# Reshaping a nanobody against an AlpA family regulator

The target, an AlpA family transcriptional regulator from Rhodanobacteraceae (possibly just one domain of it): MQSAPARQPLQWLRLPDLITRRRRSRSATYRDIEDGLFPPPVRLGANSSVWPEFEVDAIDRARLAGASDDDIRALVAQQVQNRKAAA

The starting binder, a nanobody of 121 residues: QVQLVESGGGLVQAGDSLRLSCAASGLTFSRSATGWFRQAPGREREFVASIGPSGNPYYGTDSVKGRFAISRDNAKNTMYLQMNSLKPEDTAVYYCAALGPVDGRKRKTYWGQGTQVTVSS

Predicted complex (target, then binder):
Amino acid sequence: MQSAPARQPLQWLRLPDLITRRRRSRSATYRDIEDGLFPPPVRLGANSSVWPEFEVDAIDRARLAGASDDDIRALVAQQVQNRKAAA
Amino acid sequence: QVQLVESGGGLVQAGDSLRLSCAASGLTFSRSATGWFRQAPGREREFVASIGPSGNPYYGTDSVKGRFAISRDNAKNTMYLQMNSLKPEDTAVYYCAALGPVDGRKRKTYWGQGTQVTVSS
Repeated sequence: MQSAPARQPLQWLRLPDLITRRRRSRSATYRDIEDGLFPPPVRLGANSSVWPEFEVDAIDRARLAGASDDDIRALVAQQVQNRKAAA
Repeated sequence: QVQLVESGGGLVQAGDSLRLSCAASGLTFSRSATGWFRQAPGREREFVASIGPSGNPYYGTDSVKGRFAISRDNAKNTMYLQMNSLKPEDTAVYYCAALGPVDGRKRKTYWGQGTQVTVSS
């Protein structure tokens, strides 16, 4: 299960952090989200969007291990579902 | 040209400690997801630990957690795996791995040649 680790502090990334870290533009990032290959943001307010770092790290771990796009889509779907269960 | 070189493996007794090192060239560990995998004969390659660009560690099984610690020295561009309280079941070839830069929508995983760890009872 890809839920947040209970023993690690939650850290949040903003879009500029993602662009730097992933070396993908804003438009490419939102295209990845549209394609199911990256999780959607969590809204903090009207104009503030963040991503849990552990979710981004989990995608990187999966890619490190050789995950396909279909594997990533499944992981992202599970991450979104886990957010709902934690609410 | 990316190159990853592991070192620090060897033959030890159960209960001993070892520290594996992975030095990288052509790739900056502090900007990449990196980690350790292991493979015992006749088994599939198994995730051991990873460290994200921000330094967040992640571990595979509960049996590894608490005994192994992943770390990184950014100045030396070197990743480490400290392995404590080693058990015979930890016997494997240990590989370091790093997620390369984006090439289009794909990222290539770079692997070292591996270092043997053998734990006798």

The site combined two kinds of surface. One was the target's run of arginines, R21 through R24, where a helix gives way to a loop. The other was a helical stretch carrying the acidic D57 and D60, then R61, R63 and the nonpolar L64 and A65. Numbering runs sequentially along each chain, with no antibody scheme, and both chains started with an R31.

At the outset, the binder's second binding loop, CDR2, hydrogen-bonded to target E53 and D57. Its CDR3 reached from target R24 across to L64, and framework residue F37 rested against target L64 and A65.

All structures here were computed, and every verdict on binding is a prediction from a modelled interface, with nothing measured. A script chose the changes, applying each set to the best design so far.

1. The predicted affinity conferred by G52->Y fell far short of the starting design's. This CDR2 glycine had made no steady contact with the target, and with tyrosine in its place the binder had no reliable docking position. A large ring may have been hard to fit into this arrangement of the loops. The change was dropped.

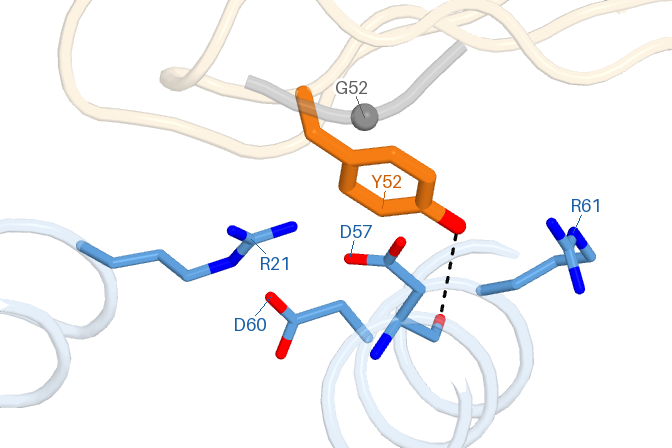
G52->Y near target R21, D57, D60 and R61, with the old side chain in gray, the new one in orange and target residues in blue. In every panel, a dashed line is a polar contact in that particular model; a bond that most other predictions lack is treated as absent in the text.

2. The binder bearing R31->Q, G35->D and L99->G was predicted to stick far worse than the starting design, and its placement became uncertain. Binder R31 had sat near the like charge of target R23, G35 had grazed L64, and L99 had lain against D60, R63 and L64. Removing a leucine while putting a charge beside that nonpolar patch could have been costly, though neither change was tested alone. None was kept.

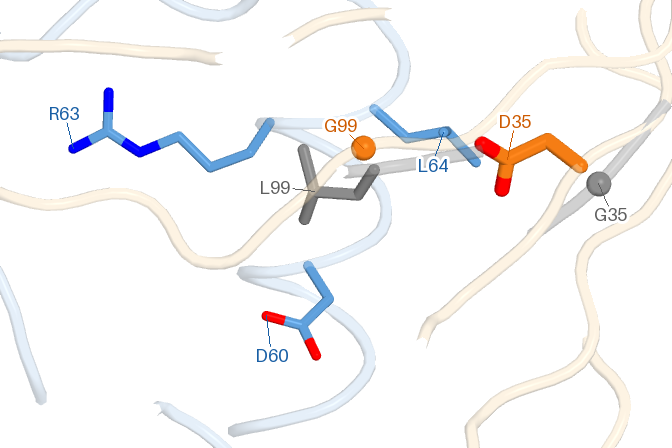
L99->G and G35->D overlaid on the earlier pose, with target D60, R63 and L64.

3. The way I read the prediction, R31->D, G52->Y and V102->G together were a gain for binding. In CDR1, D31 turned the repulsion with target R23 into a salt bridge. Y52 now nestled against target R21, R22 and D60 and hydrogen-bonded to D57 and D60. In CDR3, V102 had only brushed R22 and R24, and its replacement made no steady contact. The whole binder shifted, moving P53 from target R21 onto R22 and R23. Since the same tyrosine had fared badly alone, it apparently needed one or both companions. All three were carried forward.

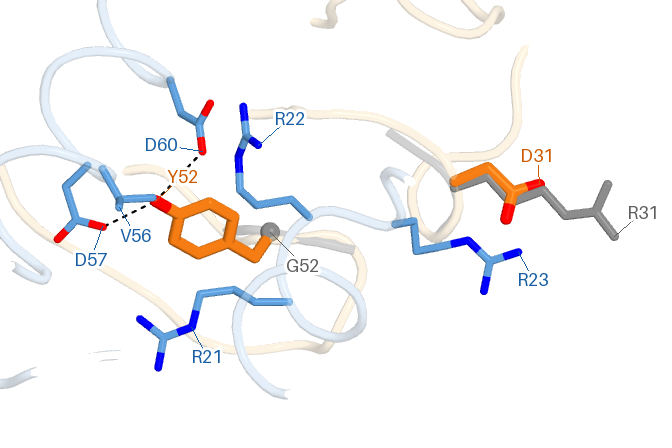
G52->Y and R31->D, with the old binder overlaid on the new pose, beside target R21, R22, R23, D57 and D60.

4. Next came S54->G, a large predicted regression from the best design so far. This CDR2 serine had leaned on target T20 and R21, with a backbone hydrogen bond to R21, whereas glycine hardly reached T20. Nearby, Y52 lost its contact with R22 and both hydrogen bonds to the aspartates. A side chain at 54 may help steady the loop that positions the tyrosine. Serine stayed.

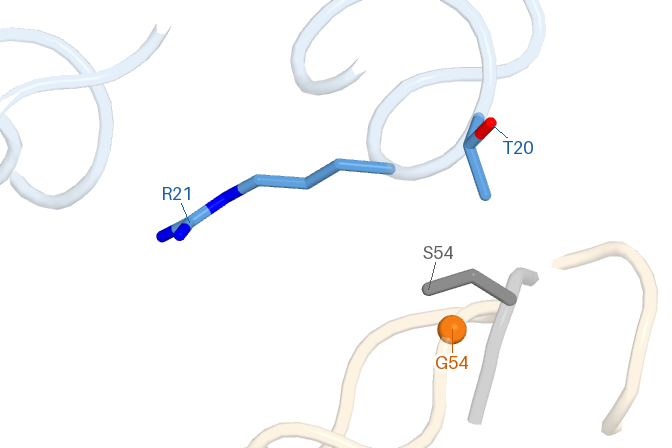
S54->G beside target T20 and R21.

5. For G100->R, predicted affinity improved. Neither residue at this CDR3 position touched the target steadily, so direct contacts did not explain the gain. Further along the loop, binder G102 gained a backbone hydrogen bond to target R24, while D103 traded its own bond to R24 for bonds to S25. Binder R105 lost a salt bridge with D32. The effect may have come through the loop's shape, and R100 was kept.

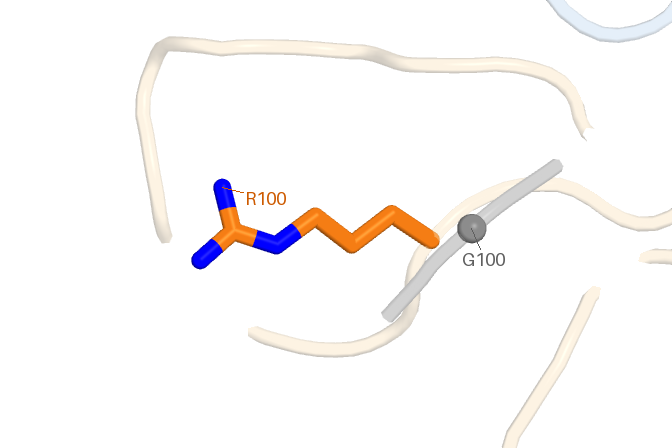
G100->R, with no target residue close enough to be drawn.

6. The combination of R105->E, R107->Q and T109->Y likely disfavored complex formation, and strongly, as no dependable pose emerged. Both CDR3 arginines had been near positive charges on the target, although R105 also formed a salt bridge with D35. T109 had hydrogen-bonded to the backbone of target R63 and L64 while touching L64. A bulky tyrosine might have spoiled that close fit, but the three effects could not be separated. The set was discarded.

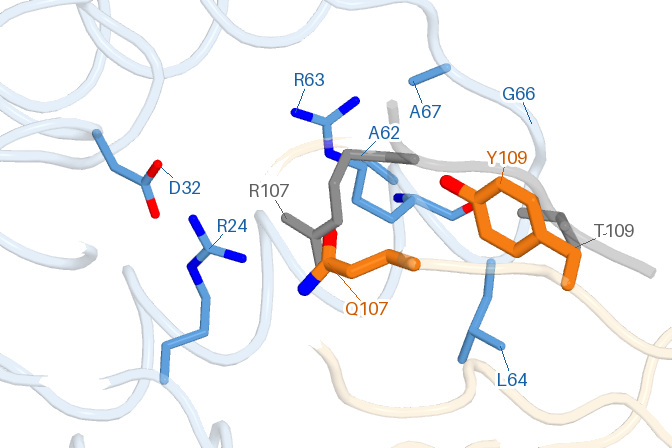
T109->Y and R107->Q near target R24, D32, R63 and L64.

7. The computed affinity conferred by D103->M lagged far behind that of the best design so far. The CDR3 aspartate had hydrogen-bonded to both the side chain and backbone of target S25, touched A28, and bonded through its own backbone to target R31. Methionine cannot match a carboxylate as a hydrogen-bond acceptor, which may be why the complex had no well-defined arrangement. D103 remained.

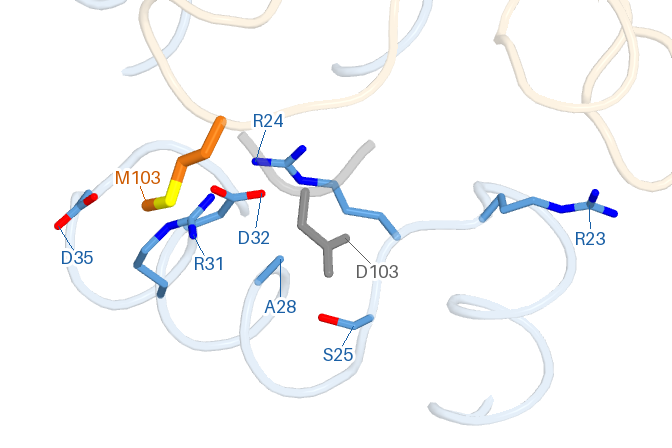
D103->M overlaid on the earlier pose, near target R24, S25, A28 and R31.

8. With T34->R, D103->G and G104->Y, the binder was expected to stick far worse than the best design so far, and it could not be placed with confidence. T34 in CDR1 had only skimmed target L64, but D103 had held S25 and the backbone of G104 had bonded to R24. Stripping one side chain and enlarging its neighbor plausibly upset this part of CDR3. All three changes were set aside.

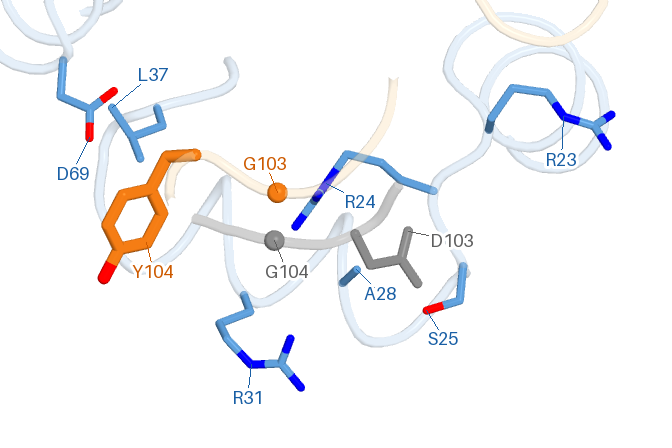
D103->G and G104->Y near target R23, R24, S25, A28 and R31.

9. As I see it, G102->E, R105->W and R107->E amounted to a heavy loss for predicted binding. G102 had offered its backbone to target R24, R105 had lain along target R31 and paired with D35, and R107 had sat among R22, R24 and R63. Glutamates might seem suited to so many arginines, yet no convincing pose resulted. Charge matching was evidently not enough in this combination, which was dropped.

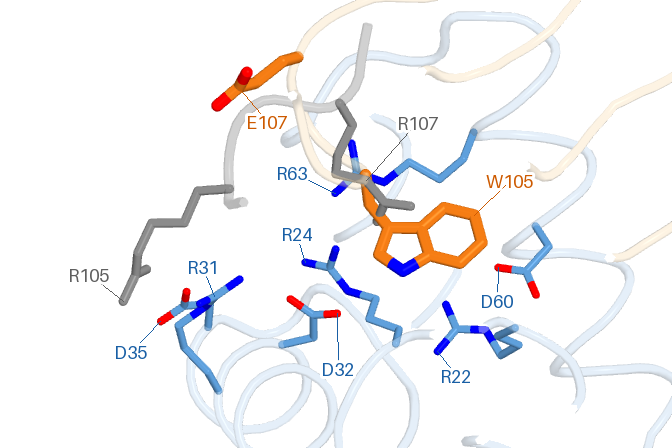
R105->W and R107->E overlaid on the earlier pose, near target R22, R24, R31, D35 and R63.

10. Then came D103->G alone, a steep predicted step down from the best design so far, with no settled binding position. Glycine removed the side chain that had engaged target S25 and A28. Since a long nonpolar residue and a minimal one had both fared badly, the aspartate's polar grip probably mattered more than its size. It was retained.

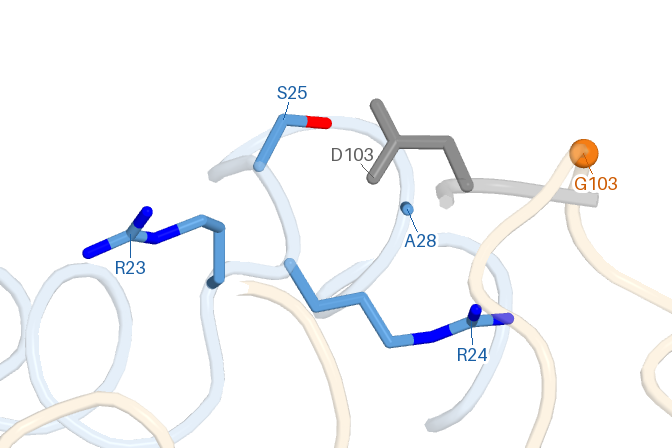
D103->G overlaid on the earlier pose, beside target R23, R24, S25 and A28.

11. For Y52->F, expected affinity was severely compromised. Removing just the hydroxyl eliminated the hydrogen bonds to target D57 and D60. The ring left R21 and R22 to lie against D57, D60 and R61, and the binder shifted, with P53 slipping back to target R21. The hydroxyl seemed to anchor the ring beside the arginines, so tyrosine stayed.

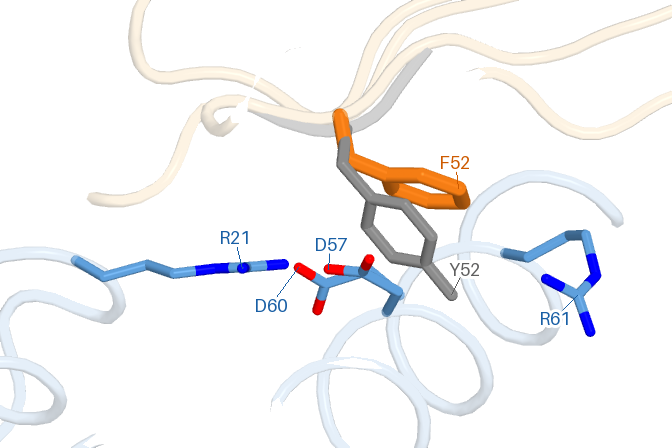
Y52->F, with the old binder overlaid on the new pose, near target R21, D57, D60 and R61.

12. Together, S54->N, N56->S and P101->S likely favored complex formation. N54 kept the contact with target T20 and R21, though not the backbone bond, while S56 drew back from R21 and S101 lightly touched R22 and R23. Elsewhere, binder G102 gained a backbone-to-backbone hydrogen bond with target R23, L99 came against L64, and R107 moved away from the like charge of R22. Losing a rigid proline may have let CDR3 settle, but no single change could be credited. All three joined the best design so far.

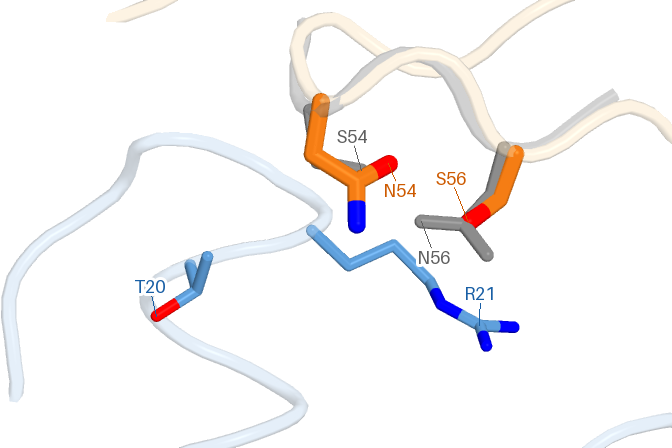
S54->N and N56->S beside target T20 and R21.

13. The modelled affinity conferred by Y52->A, G104->E and T109->D was far below that of the best design so far, and the pose was unresolved. Each position had been hydrogen-bonded to the target: Y52 to D57 and D60, G104 to R24, and T109 to the backbone of R63 and L64. Given the phenylalanine result, losing the tyrosine was a likely contributor. None of the changes was kept.

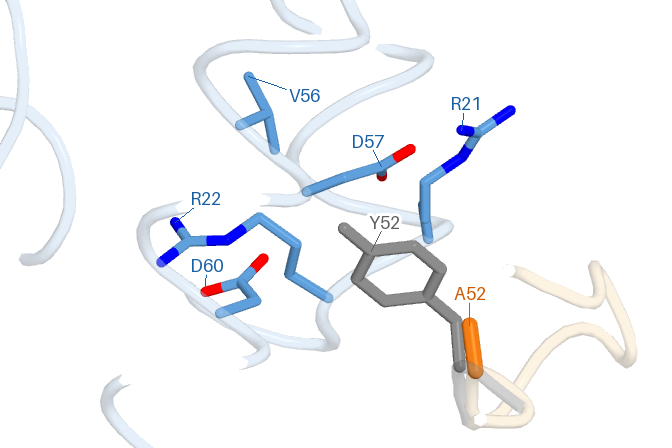
Y52->A overlaid on the earlier pose, near target R21, R22, V56, D57 and D60.

14. The binder bearing R105->D was predicted to stick about as well as the best design so far. By now R105 had lost its salt bridges and lay against the like-charged target R31, while the aspartate only grazed R24. Relief from repulsion may have offset the lost contact, or the position may have contributed little. R105 stayed.

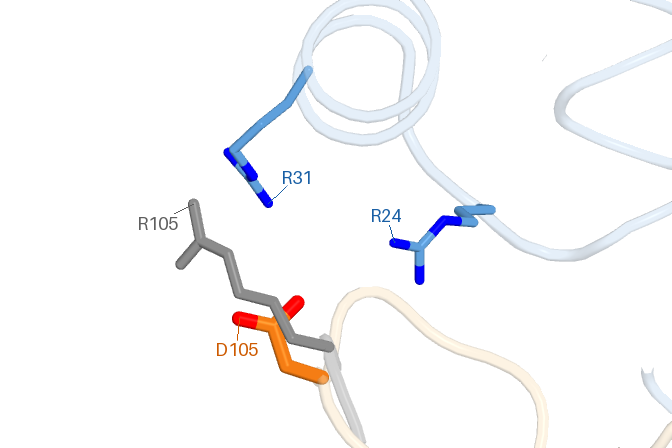
R105->D near target R24 and R31.

15. To my eye, P53->K, Y59->I and G102->R were a major loss for computed binding, leaving no trustworthy pose. P53 had rested against target R22 and R23, and the backbone of G102 had bonded to R23 and R24. Y59 had made no steady contact. Two added positive charges facing the arginine run were a plausible, though untested, cause. The set was dropped.

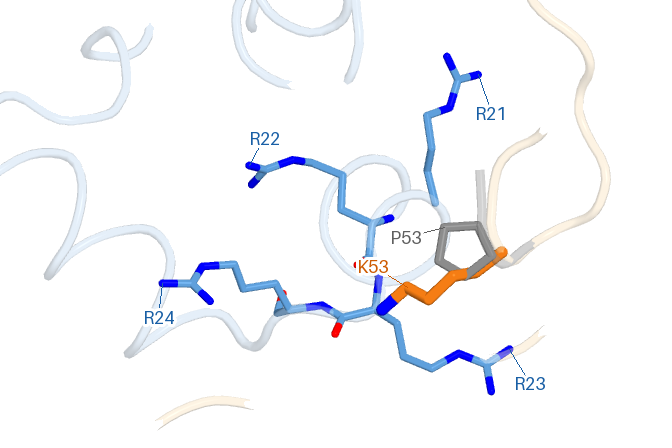
P53->K overlaid on the earlier pose, facing target R21 through R24.

16. Next were A97->L, G102->A and R105->S, a sharp predicted regression from the best design so far, with the docking left uncertain. A97 had sat against target L64, G102 along R23 and R24, and R105 against target R31. Since position 105 had tolerated aspartate, I suspect crowding at 97 or 102, where extra atoms could push the binder away. These changes were not kept.

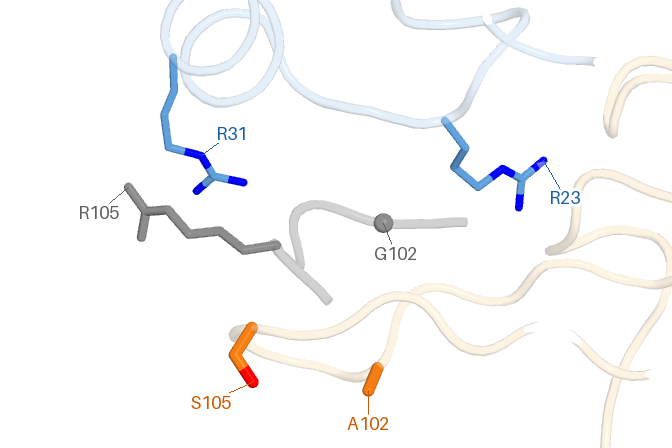
G102->A and R105->S overlaid on the earlier pose, near target R23 and R31.

17. For R105->S alone, predicted affinity was essentially unaltered. Serine gave up the contact with target R31 and just brushed R24, much as aspartate had. That pointed to A97->L, G102->A or both as the main trouble in the previous candidate. R105 was left in place.

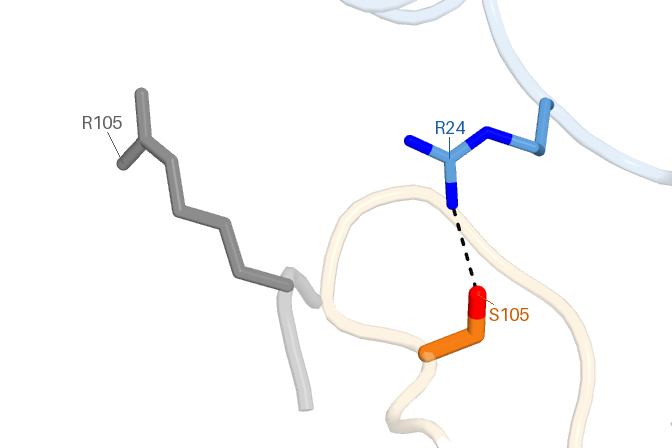
R105->S, with the old binder overlaid on the new pose, near target R24.

The overall best was candidate 12, with a confidently modelled interface and predicted binding far better than at the start. It carried R31->D, G52->Y, S54->N, N56->S, G100->R, P101->S and V102->G.

Its sequence: QVQLVESGGGLVQAGDSLRLSCAASGLTFSDSATGWFRQAPGREREFVASIYPNGSPYYGTDSVKGRFAISRDNAKNTMYLQMNSLKPEDTAVYYCAALRSGDGRKRKTYWGQGTQVTVSS

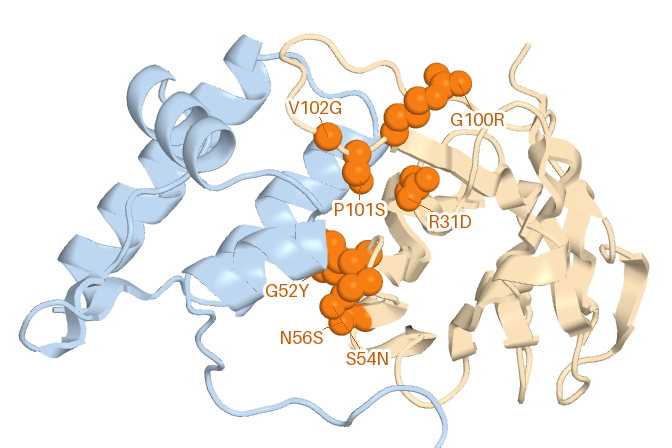
The final complex, with the target in pale blue, the binder in pale orange and side chains that differ from the start as orange spheres.

So what did this target want? The predictions most clearly favored a tyrosine at binder position 52, with its ring against target R21 and R22 and its hydroxyl reaching D57 and D60, and an aspartate at 103 to hold target S25. Y52 was favored only in company, arriving with G102 and with D31, which paired with target R23. Serine or asparagine suited position 54, against target T20 and R21, and arginine was preferred to glycine at 100 despite making no steady contact.

The favored designs also kept glycines at 102 and 104, whose backbones met the target's arginine loop. They covered target L64 with the nonpolar F37, A97 and L99, while T109 bonded to the backbone there. Support for these positions was weaker, coming from contacts and combined changes. Position 105 accepted arginine, aspartate or serine.

The predictions argued against removing the hydroxyl at 52, the side chain at 54 or the carboxylate at 103. More tentatively, they discouraged adding bulk or charge beside target L64, enlarging the two glycines, or pointing new positive side chains at the arginine run.